The target is a bacterial protein-tyrosine-phosphatase.

Target sequence: MTTRLLFVCLGNICRSPSAENIMNYLLEQRDLQQQVSCDSAGTSSYHIGSPPDSRMSSAAKKRGIKLVGRAREFTVNDFDQFDLILAMDDSNYRNILSLDSSGQYGHKVKRMCEFCREHPDREVPDPYYGGADGFDYVIDLLMDACDGLLQEIEV

Starting minibinder sequence: SALSVVEEAMERLQRYEKRVFRRLQALKASKKDSEAAREEERELERALDEAFKMYNALFDLSEYLKEQQQ

Predicted complex (target, then binder):
């Protein structure tokens, strides 16, 4: 049985595609691709079809991680398609739950920083309008959180 | 230098992106639900995405230029 993870941020160009590709990197390193799969989406339609942000891709490349994929919007169908939905910040969290009109999917939605082991952050900061150091920090934060998440799902 | 010209363009584009994003968020917060408001929202979203694509291209060019200096 495969555990299906979905990472969600605002635009699906920086934080969530990074989390997805970092997780895939870790899954491959640990030979867990049959036990865990993941995807990413955004709470907005701003950048549908676009590749990841080039600055974020550059930061990931420094750590040997290639960012691939194309932005898509989170939809209500994702509640059934995924076992765990990881929100990058509180705005993402609230926007995801706003689509759960029945109230039955709240147990699937968690905050990404719940799984951080080495970072005190309560939210994954949005690096988009910050300086170059913000992208490096977010990649490192997400590497920590993804590692902690894998430990929590007991694979 | 070509690199410094590209980097200056990137800075100006990011300032523009911030203005577009701020206006888009203000429009959403106003809770207007008219055809004019929905059209402005779509225009701002298109502008934001176009600026994002342009920024990516400029960033990739800046990285190429840095590599050529080696």
């Amino acid at each position: 049985m495969t555990t299906r993870l979905l990472f969600v941020c605002l635009g699906n160009i920086c934080r969530s595609p990074s989390a997805e590709n970092i997780m895939n990197y870790l899954l491959e390193q640990r030979d867990l691709q049959q036990q865990v799969s993941c995807d990413s989406a955004g709470t907005s339609s701003y950048h549908i079809g676009s590749p990841p942000d080039s600055r974020m891709s550059s930061a990931a490349k420094k750590r040997g991680i290639k960012l691939v994929g194309r932005a898509r919007e989170f939809t209500v169908n994702d509640f059934d398609q995924f076992d765990l939905i990881l929100a990058m910040d509180d705005s993402n969290y609230r926007n995801i739950l706003s689509l759960d009109s029945s109230g039955q999917y709240g147990h699937k939605v968690k905050r990404m920083c719940e799984f951080c082991r080495e970072h005190p952050d309560r939210e994954v900061p949005d690096p988009y309008y910050g300086g170059a150091d913000g992208f490096d920090y977010v990649i490192d934060l997400l590497m920590d959180a993804c590692d902690g998440l894998l430990q929590e799902i007991e694979v | 230098s070509a690199l410094s010209v590209v980097e200056e363009a990137m800075e100006r584009l990011q300032r523009y992106e911030k203005r577009v994003f701020r206006r888009l968020q203000a429009l959403k917060a106003s809770k207007k639900d008219s055809e004019a408001a929905r059209e402005e929202e779509r225009e701002l979203e298109r502008a934001l995405d176009e600026a994002f694509k342009m920024y990516n291209a400029l960033f990739d060019l800046s990285e190429y230029l840095k590599e050529q200096q080696q």

All structures and binding effects here are computed by a model, so experiments might show something different.

What happens when the binder changes from Q to I at position 14, in its first helix?

Prediction: The substitution is expected to help, and this design becomes the parent. Q14 hydrogen-bonds to the backbone of target Y128, whereas I14 only grazes target R55, Y128 and Y129. Binder F21 and D49 gain contact with target Y46, so the benefit may come from a better overall fit.

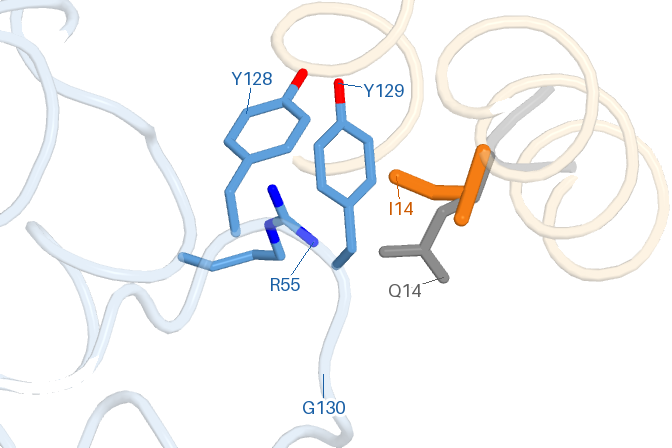
Q to I at position 14, with the old side chain gray, the new one orange, and target R55, Y128, Y129 and G130 blue. Here and below, any dashes link polar atoms that lie close in one sampled model; the text goes by what most predictions agree on, which may be fewer bonds.

What about E to K at position 17, with L to M at position 48 in the second helix?

Prediction: Binding is expected to suffer greatly. In the parent, E17 hydrogen-bonds to and lies against target Y128, while L48 rests on target Y46. The variant cannot be placed reliably, and neither substitution can be singled out.

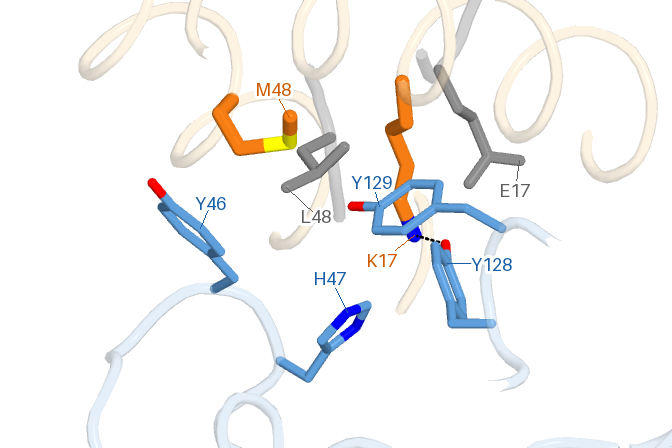
E to K at position 17 and L to M at position 48, with target Y46, H47, Y128 and Y129.

How do E to L at position 17 and D to Y at position 49 fare?

Prediction: The pair badly underperforms in silico, with no dependable binding geometry. Leucine cannot make the hydrogen bond to target Y128, and tyrosine may be too bulky where binder D49 bonds to target H47 and S50.

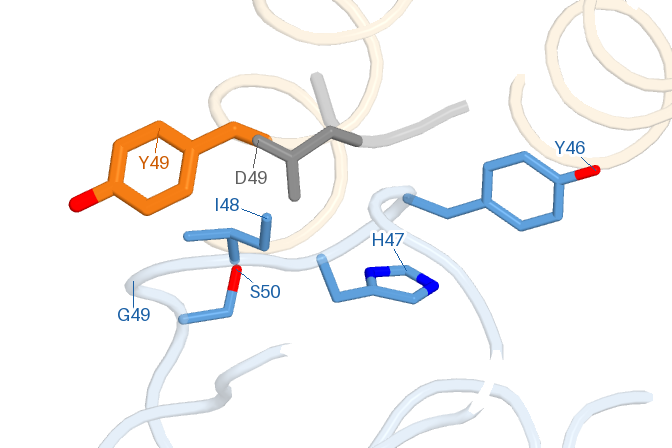
D to Y at position 49, beside target Y46, H47 and S50.

Does K to Q at position 53 matter?

Prediction: Modelled binding is essentially unchanged, and the parent keeps K53. That lysine merely brushes target S50, while glutamine hydrogen-bonds to it. The new bond may only replace one already made with water.

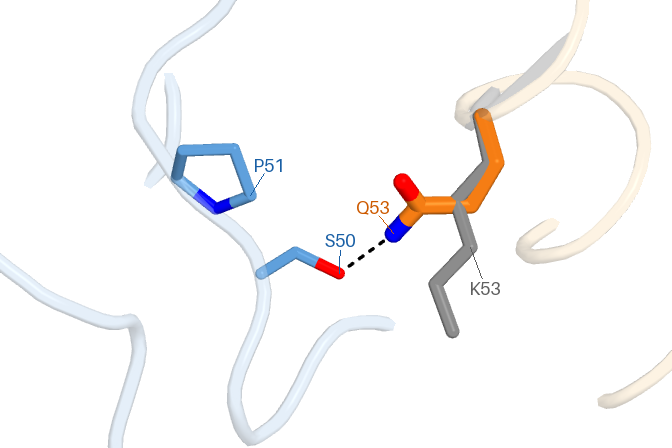
K to Q at position 53, near target S50 and P51.

What does N to H at position 56 do?

Prediction: It is predicted to impair binding severely. Binder N56 sits against target S54 and hydrogen-bonds to both its backbone and its side chain. The variant's placement is uncertain, but the larger histidine ring probably cannot reproduce the amide's geometry.

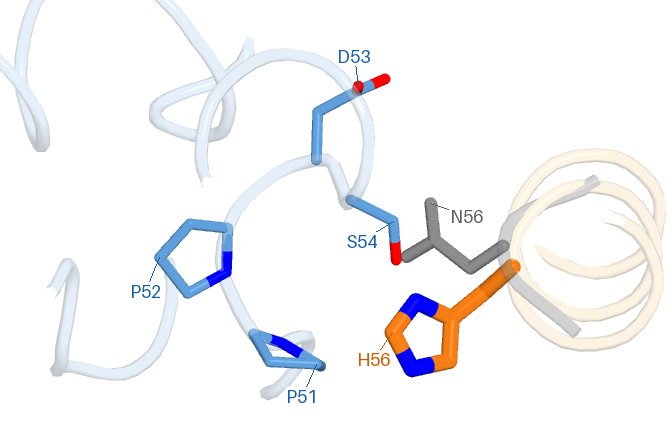
N to H at position 56, overlaid on the parent's pose beside target P51, P52, D53 and S54.

And L to Q at position 48?

Prediction: This design is far less likely to bind, by the model. Glutamine still touches target Y46, and binder I14 even gains contact with target Y129. The aromatic ring of Y46 presumably prefers a nonpolar partner to an amide, which is costly to remove from water.

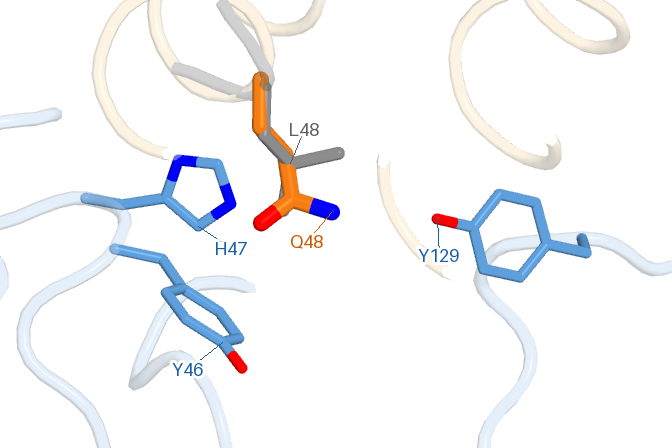
L to Q at position 48, with target Y46, H47 and Y129.

What follows from I to V at position 14?

Prediction: Computed binding is sharply reduced. Valine still skims target R55 but no longer reaches Y128 or Y129, and binder F21 loses target Y46. Isoleucine's extra carbon seems to matter, although such light contacts hardly explain so large a drop.

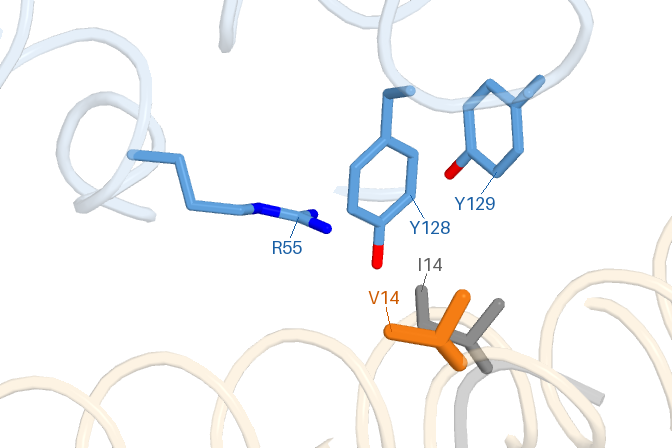
I to V at position 14, with target R55, Y128 and Y129.

How does a round with E to V at position 17 and K to H at position 53 turn out?

Prediction: It is expected to hurt considerably, and the model finds no trustworthy arrangement. Valine cannot keep the hydrogen bond to target Y128. That looks a likelier cause than altering the faint contact of binder K53 with target S50, but the effects are not separated.

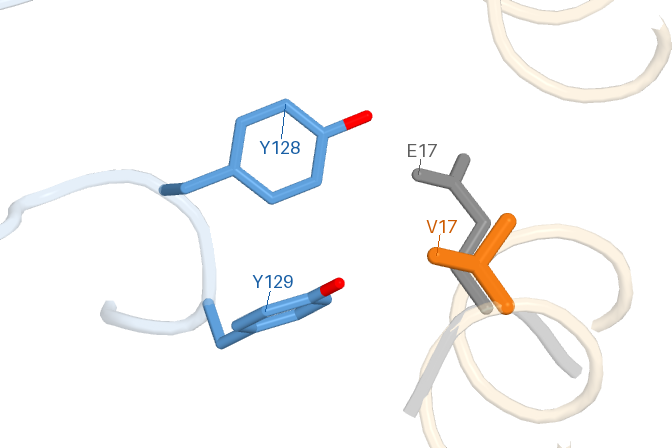
E to V at position 17, superimposed on the parent's pose with target Y128 and Y129.

What if E to K at position 45 accompanies F to Q at position 52?

Prediction: Modelled binding falls steeply, leaving the structure of the complex in doubt. The parent's E45 leans on target Y46, and its F52 nestles among target I13, H47, S50, D53 and Y128. Removing that central ring plausibly leaves a gap, though the charge reversal may also contribute.

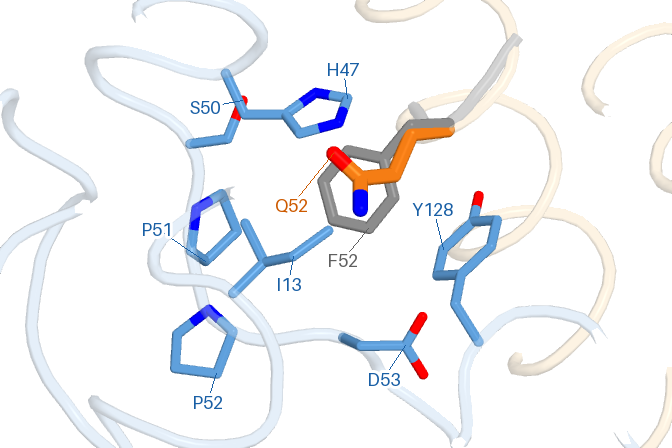
F to Q at position 52, placed on the parent's pose among target I13, H47, S50, D53 and Y128.

What is the effect of D to S at position 49?

Prediction: It is predicted to improve binding and is carried forward. D49 touches target Y46 and H47 and hydrogen-bonds to H47 and S50; serine instead bonds to the backbone of target Y46. Binder I14 settles against target Y128 and Y129, while binder F21, Q25 and K28 give up interactions with Y46. A small, neutral side chain may seat the helices better against these loops.

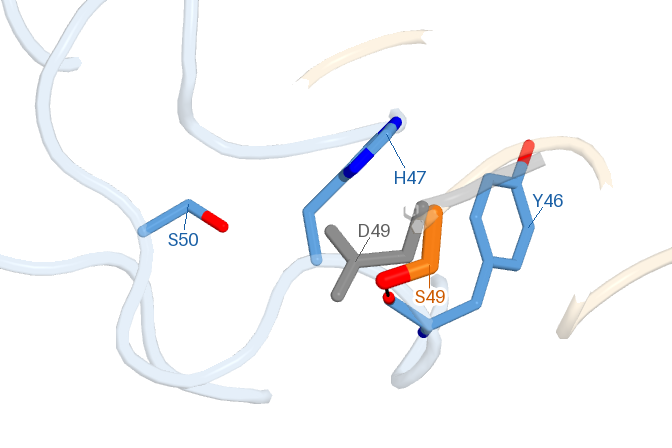
D to S at position 49, beside target Y46, H47 and S50.

How about I to A at position 14 with F to W at position 52?

Prediction: The combination underperforms the parent by a wide margin in silico. Tryptophan keeps phenylalanine's neighbours and adds a hydrogen bond to target D53. Alanine, however, loses target Y128 and Y129, and binder E17 and K18 also leave Y129. These losses may outweigh the new bond, or tryptophan may itself fit poorly.

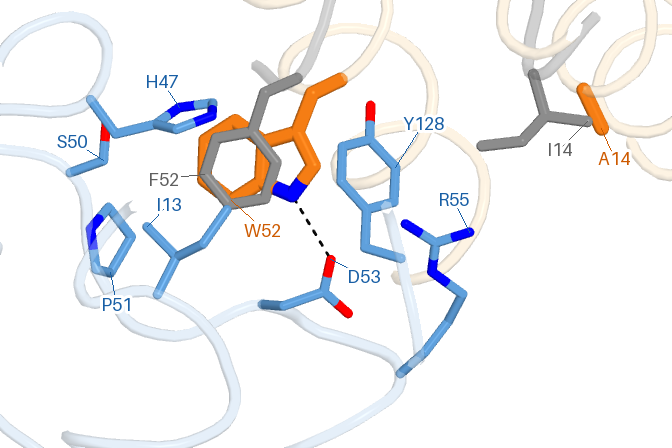
F to W at position 52 and I to A at position 14, with target I13, H47, D53, R55 and Y128.

And F to W at position 52 with F to Q at position 59?

Prediction: Binding becomes much less likely, by the model, which settles on no clear placement. The parent's F59 covers S54, R55 and S58 on a target helix. Glutamine may cover them poorly, or the larger ring at position 52 may crowd its site.

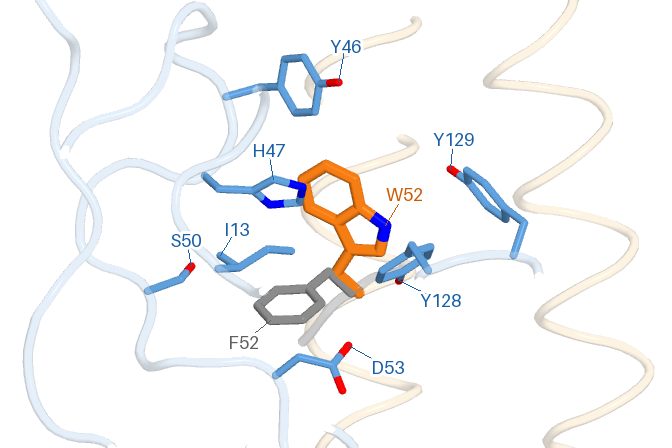
F to W at position 52, overlaid on the parent's pose among target I13, H47, S50, D53 and Y128.

What comes of K to Y at position 18?

Prediction: Computed binding is about the same, so the parent stands. Both side chains lie against target Y129, suggesting that a ring and lysine's long carbon chain serve similarly here.

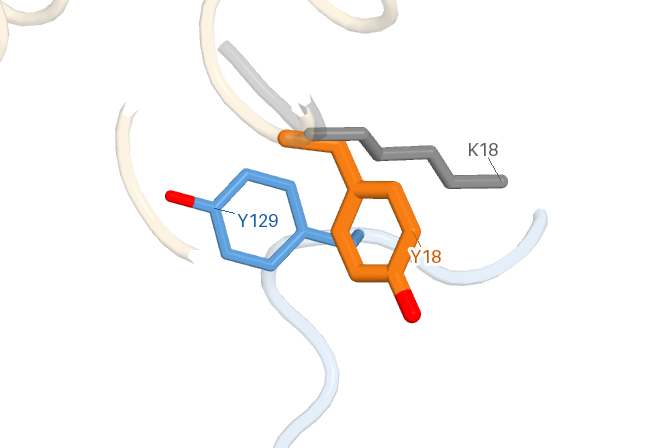
K to Y at position 18, next to target Y129.

How does the design respond to E to W at position 17 and Y to Q at position 55?

Prediction: Together they are expected to hurt greatly. Tryptophan still touches target Y128 and Y129 but lacks the hydrogen bond to Y128, which binder I14 also stops contacting. Binder Q55 stays against target R55, as the tyrosine does. Either the lost bond or the loss of a ring beside arginine could be responsible.

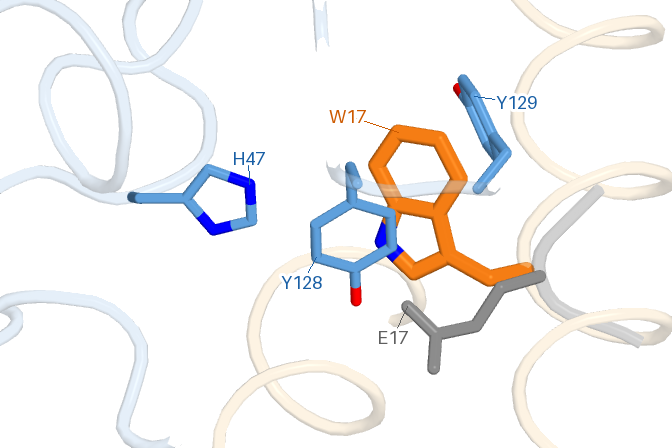
E to W at position 17, with target H47, Y128 and Y129.

What about K to N at position 53 with Y to V at position 55?

Prediction: Modelled binding is reduced. Position 53 remains in faint contact with target S50, while valine only grazes target R55 and Y128, perhaps because it lacks tyrosine's reach. Binder F21 regains target Y46, but S49 loses its hydrogen bond there and binder I14 slips off target Y128.

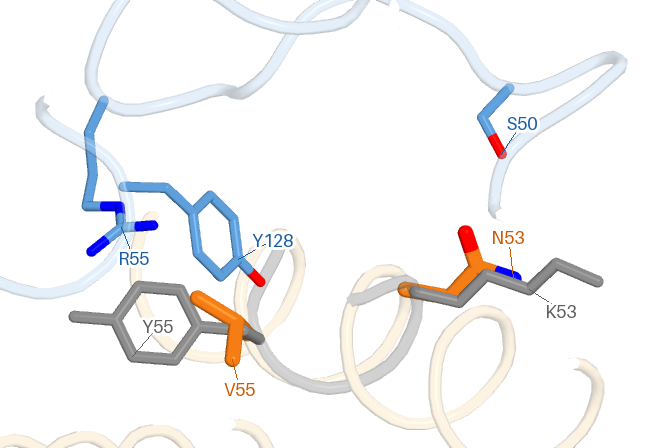
Y to V at position 55 and K to N at position 53, with target S50, R55 and Y128.

Does S to A at position 4 make a difference?

Prediction: Binding is expected to stay much the same, and the substitution is not kept. Neither residue at this spot in the first helix makes lasting contact with the target.

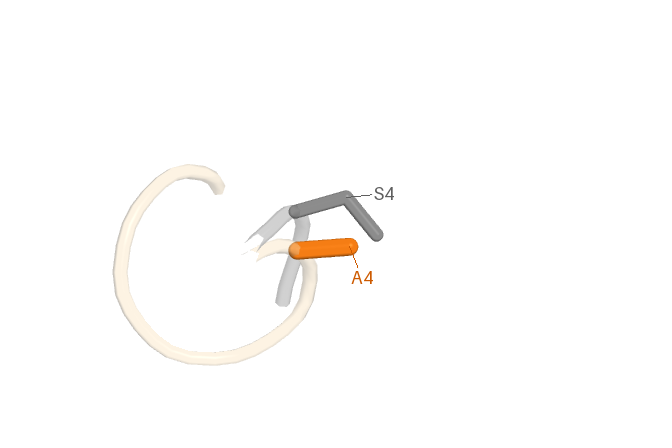
S to A at position 4, with no target residue near enough to draw.

What happens with I to V at position 14 and L to A at position 48?

Prediction: The pair is predicted to impair binding heavily and yields no convincing complex. In the parent, I14 meets target Y128 and Y129, and L48 meets target Y46. Shortening both probably removes nonpolar support from these rings.

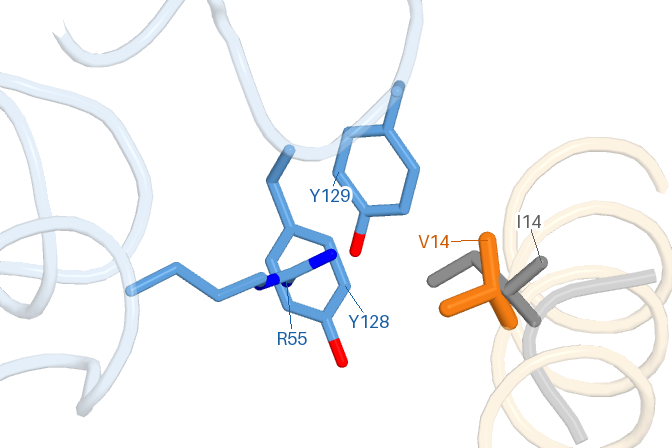
I to V at position 14, near target R55, Y128 and Y129.

How does K to Y at position 18 fare alongside A to G at position 51?

Prediction: This design outperforms the parent in silico, and both substitutions are kept. Y18 takes over lysine's contact with target Y129, while position 51 has no stable target contact before or after. Binder E17 loses target Y129, and binder L24 loses target Y46. Since Y18 alone is neutral, glycine or the pairing seems to matter, but the contacts do not explain how.

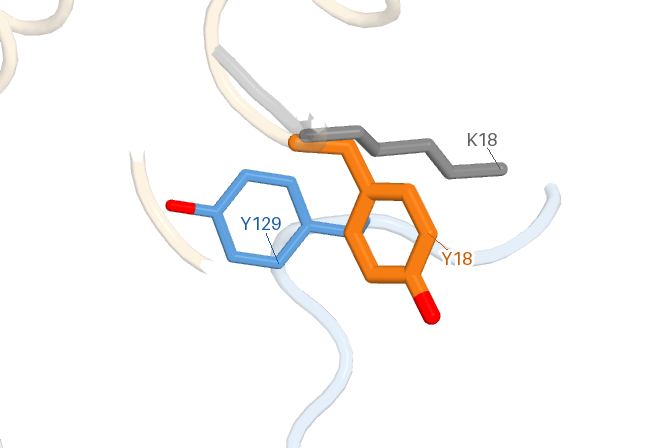
K to Y at position 18, against target Y129.

Which design is best overall?

The design from that last round is predicted to bind far better than the start, with a confidently modelled interface. It carries I14, Y18, S49 and G51.

Final sequence: SALSVVEEAMERLIRYEYRVFRRLQALKASKKDSEAAREEERELERALSEGFKMYNALFDLSEYLKEQQQ

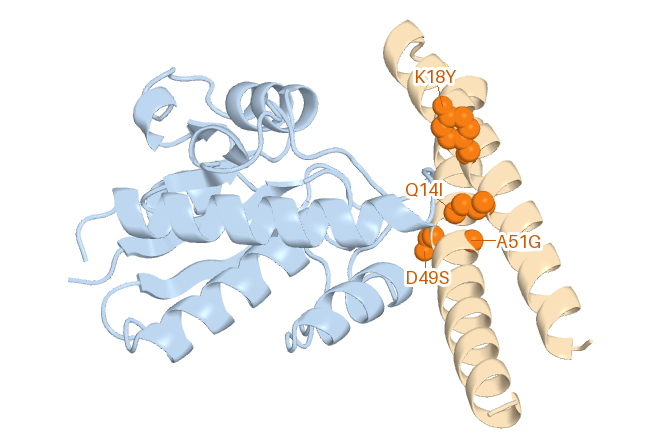
The final complex, with the target pale blue, the binder pale orange and the side chains that differ from the start as orange spheres.

What does this target want from a binder?

On the binder's first helix, the predictions favor isoleucine at position 14 against target Y128 and Y129, and a glutamate at 17 that hydrogen-bonds to Y128. Lysine or tyrosine suits position 18, with tyrosine doing best alongside G51. Binder F21, never varied, covers target L10 and Y129.

On the second helix, they favor nonpolar L48 against target Y46, small polar S49 bonding to that tyrosine's backbone, and the N56 amide bonding to target S54. Binder E45 and D60 add support at target Y46 and S54 respectively. The binder's aromatic F52 fills the site between target I13, H47 and Y128, while its Y55 and F59 lie against target R55. The case for E17, E45 and these three rings is less certain, because they change only in paired substitutions.

The predictions argue against shortening I14, putting glutamine at 48 or histidine at 56, and, more tentatively, replacing E17 or those rings. An added hydrogen bond alone is no assurance of better predicted binding.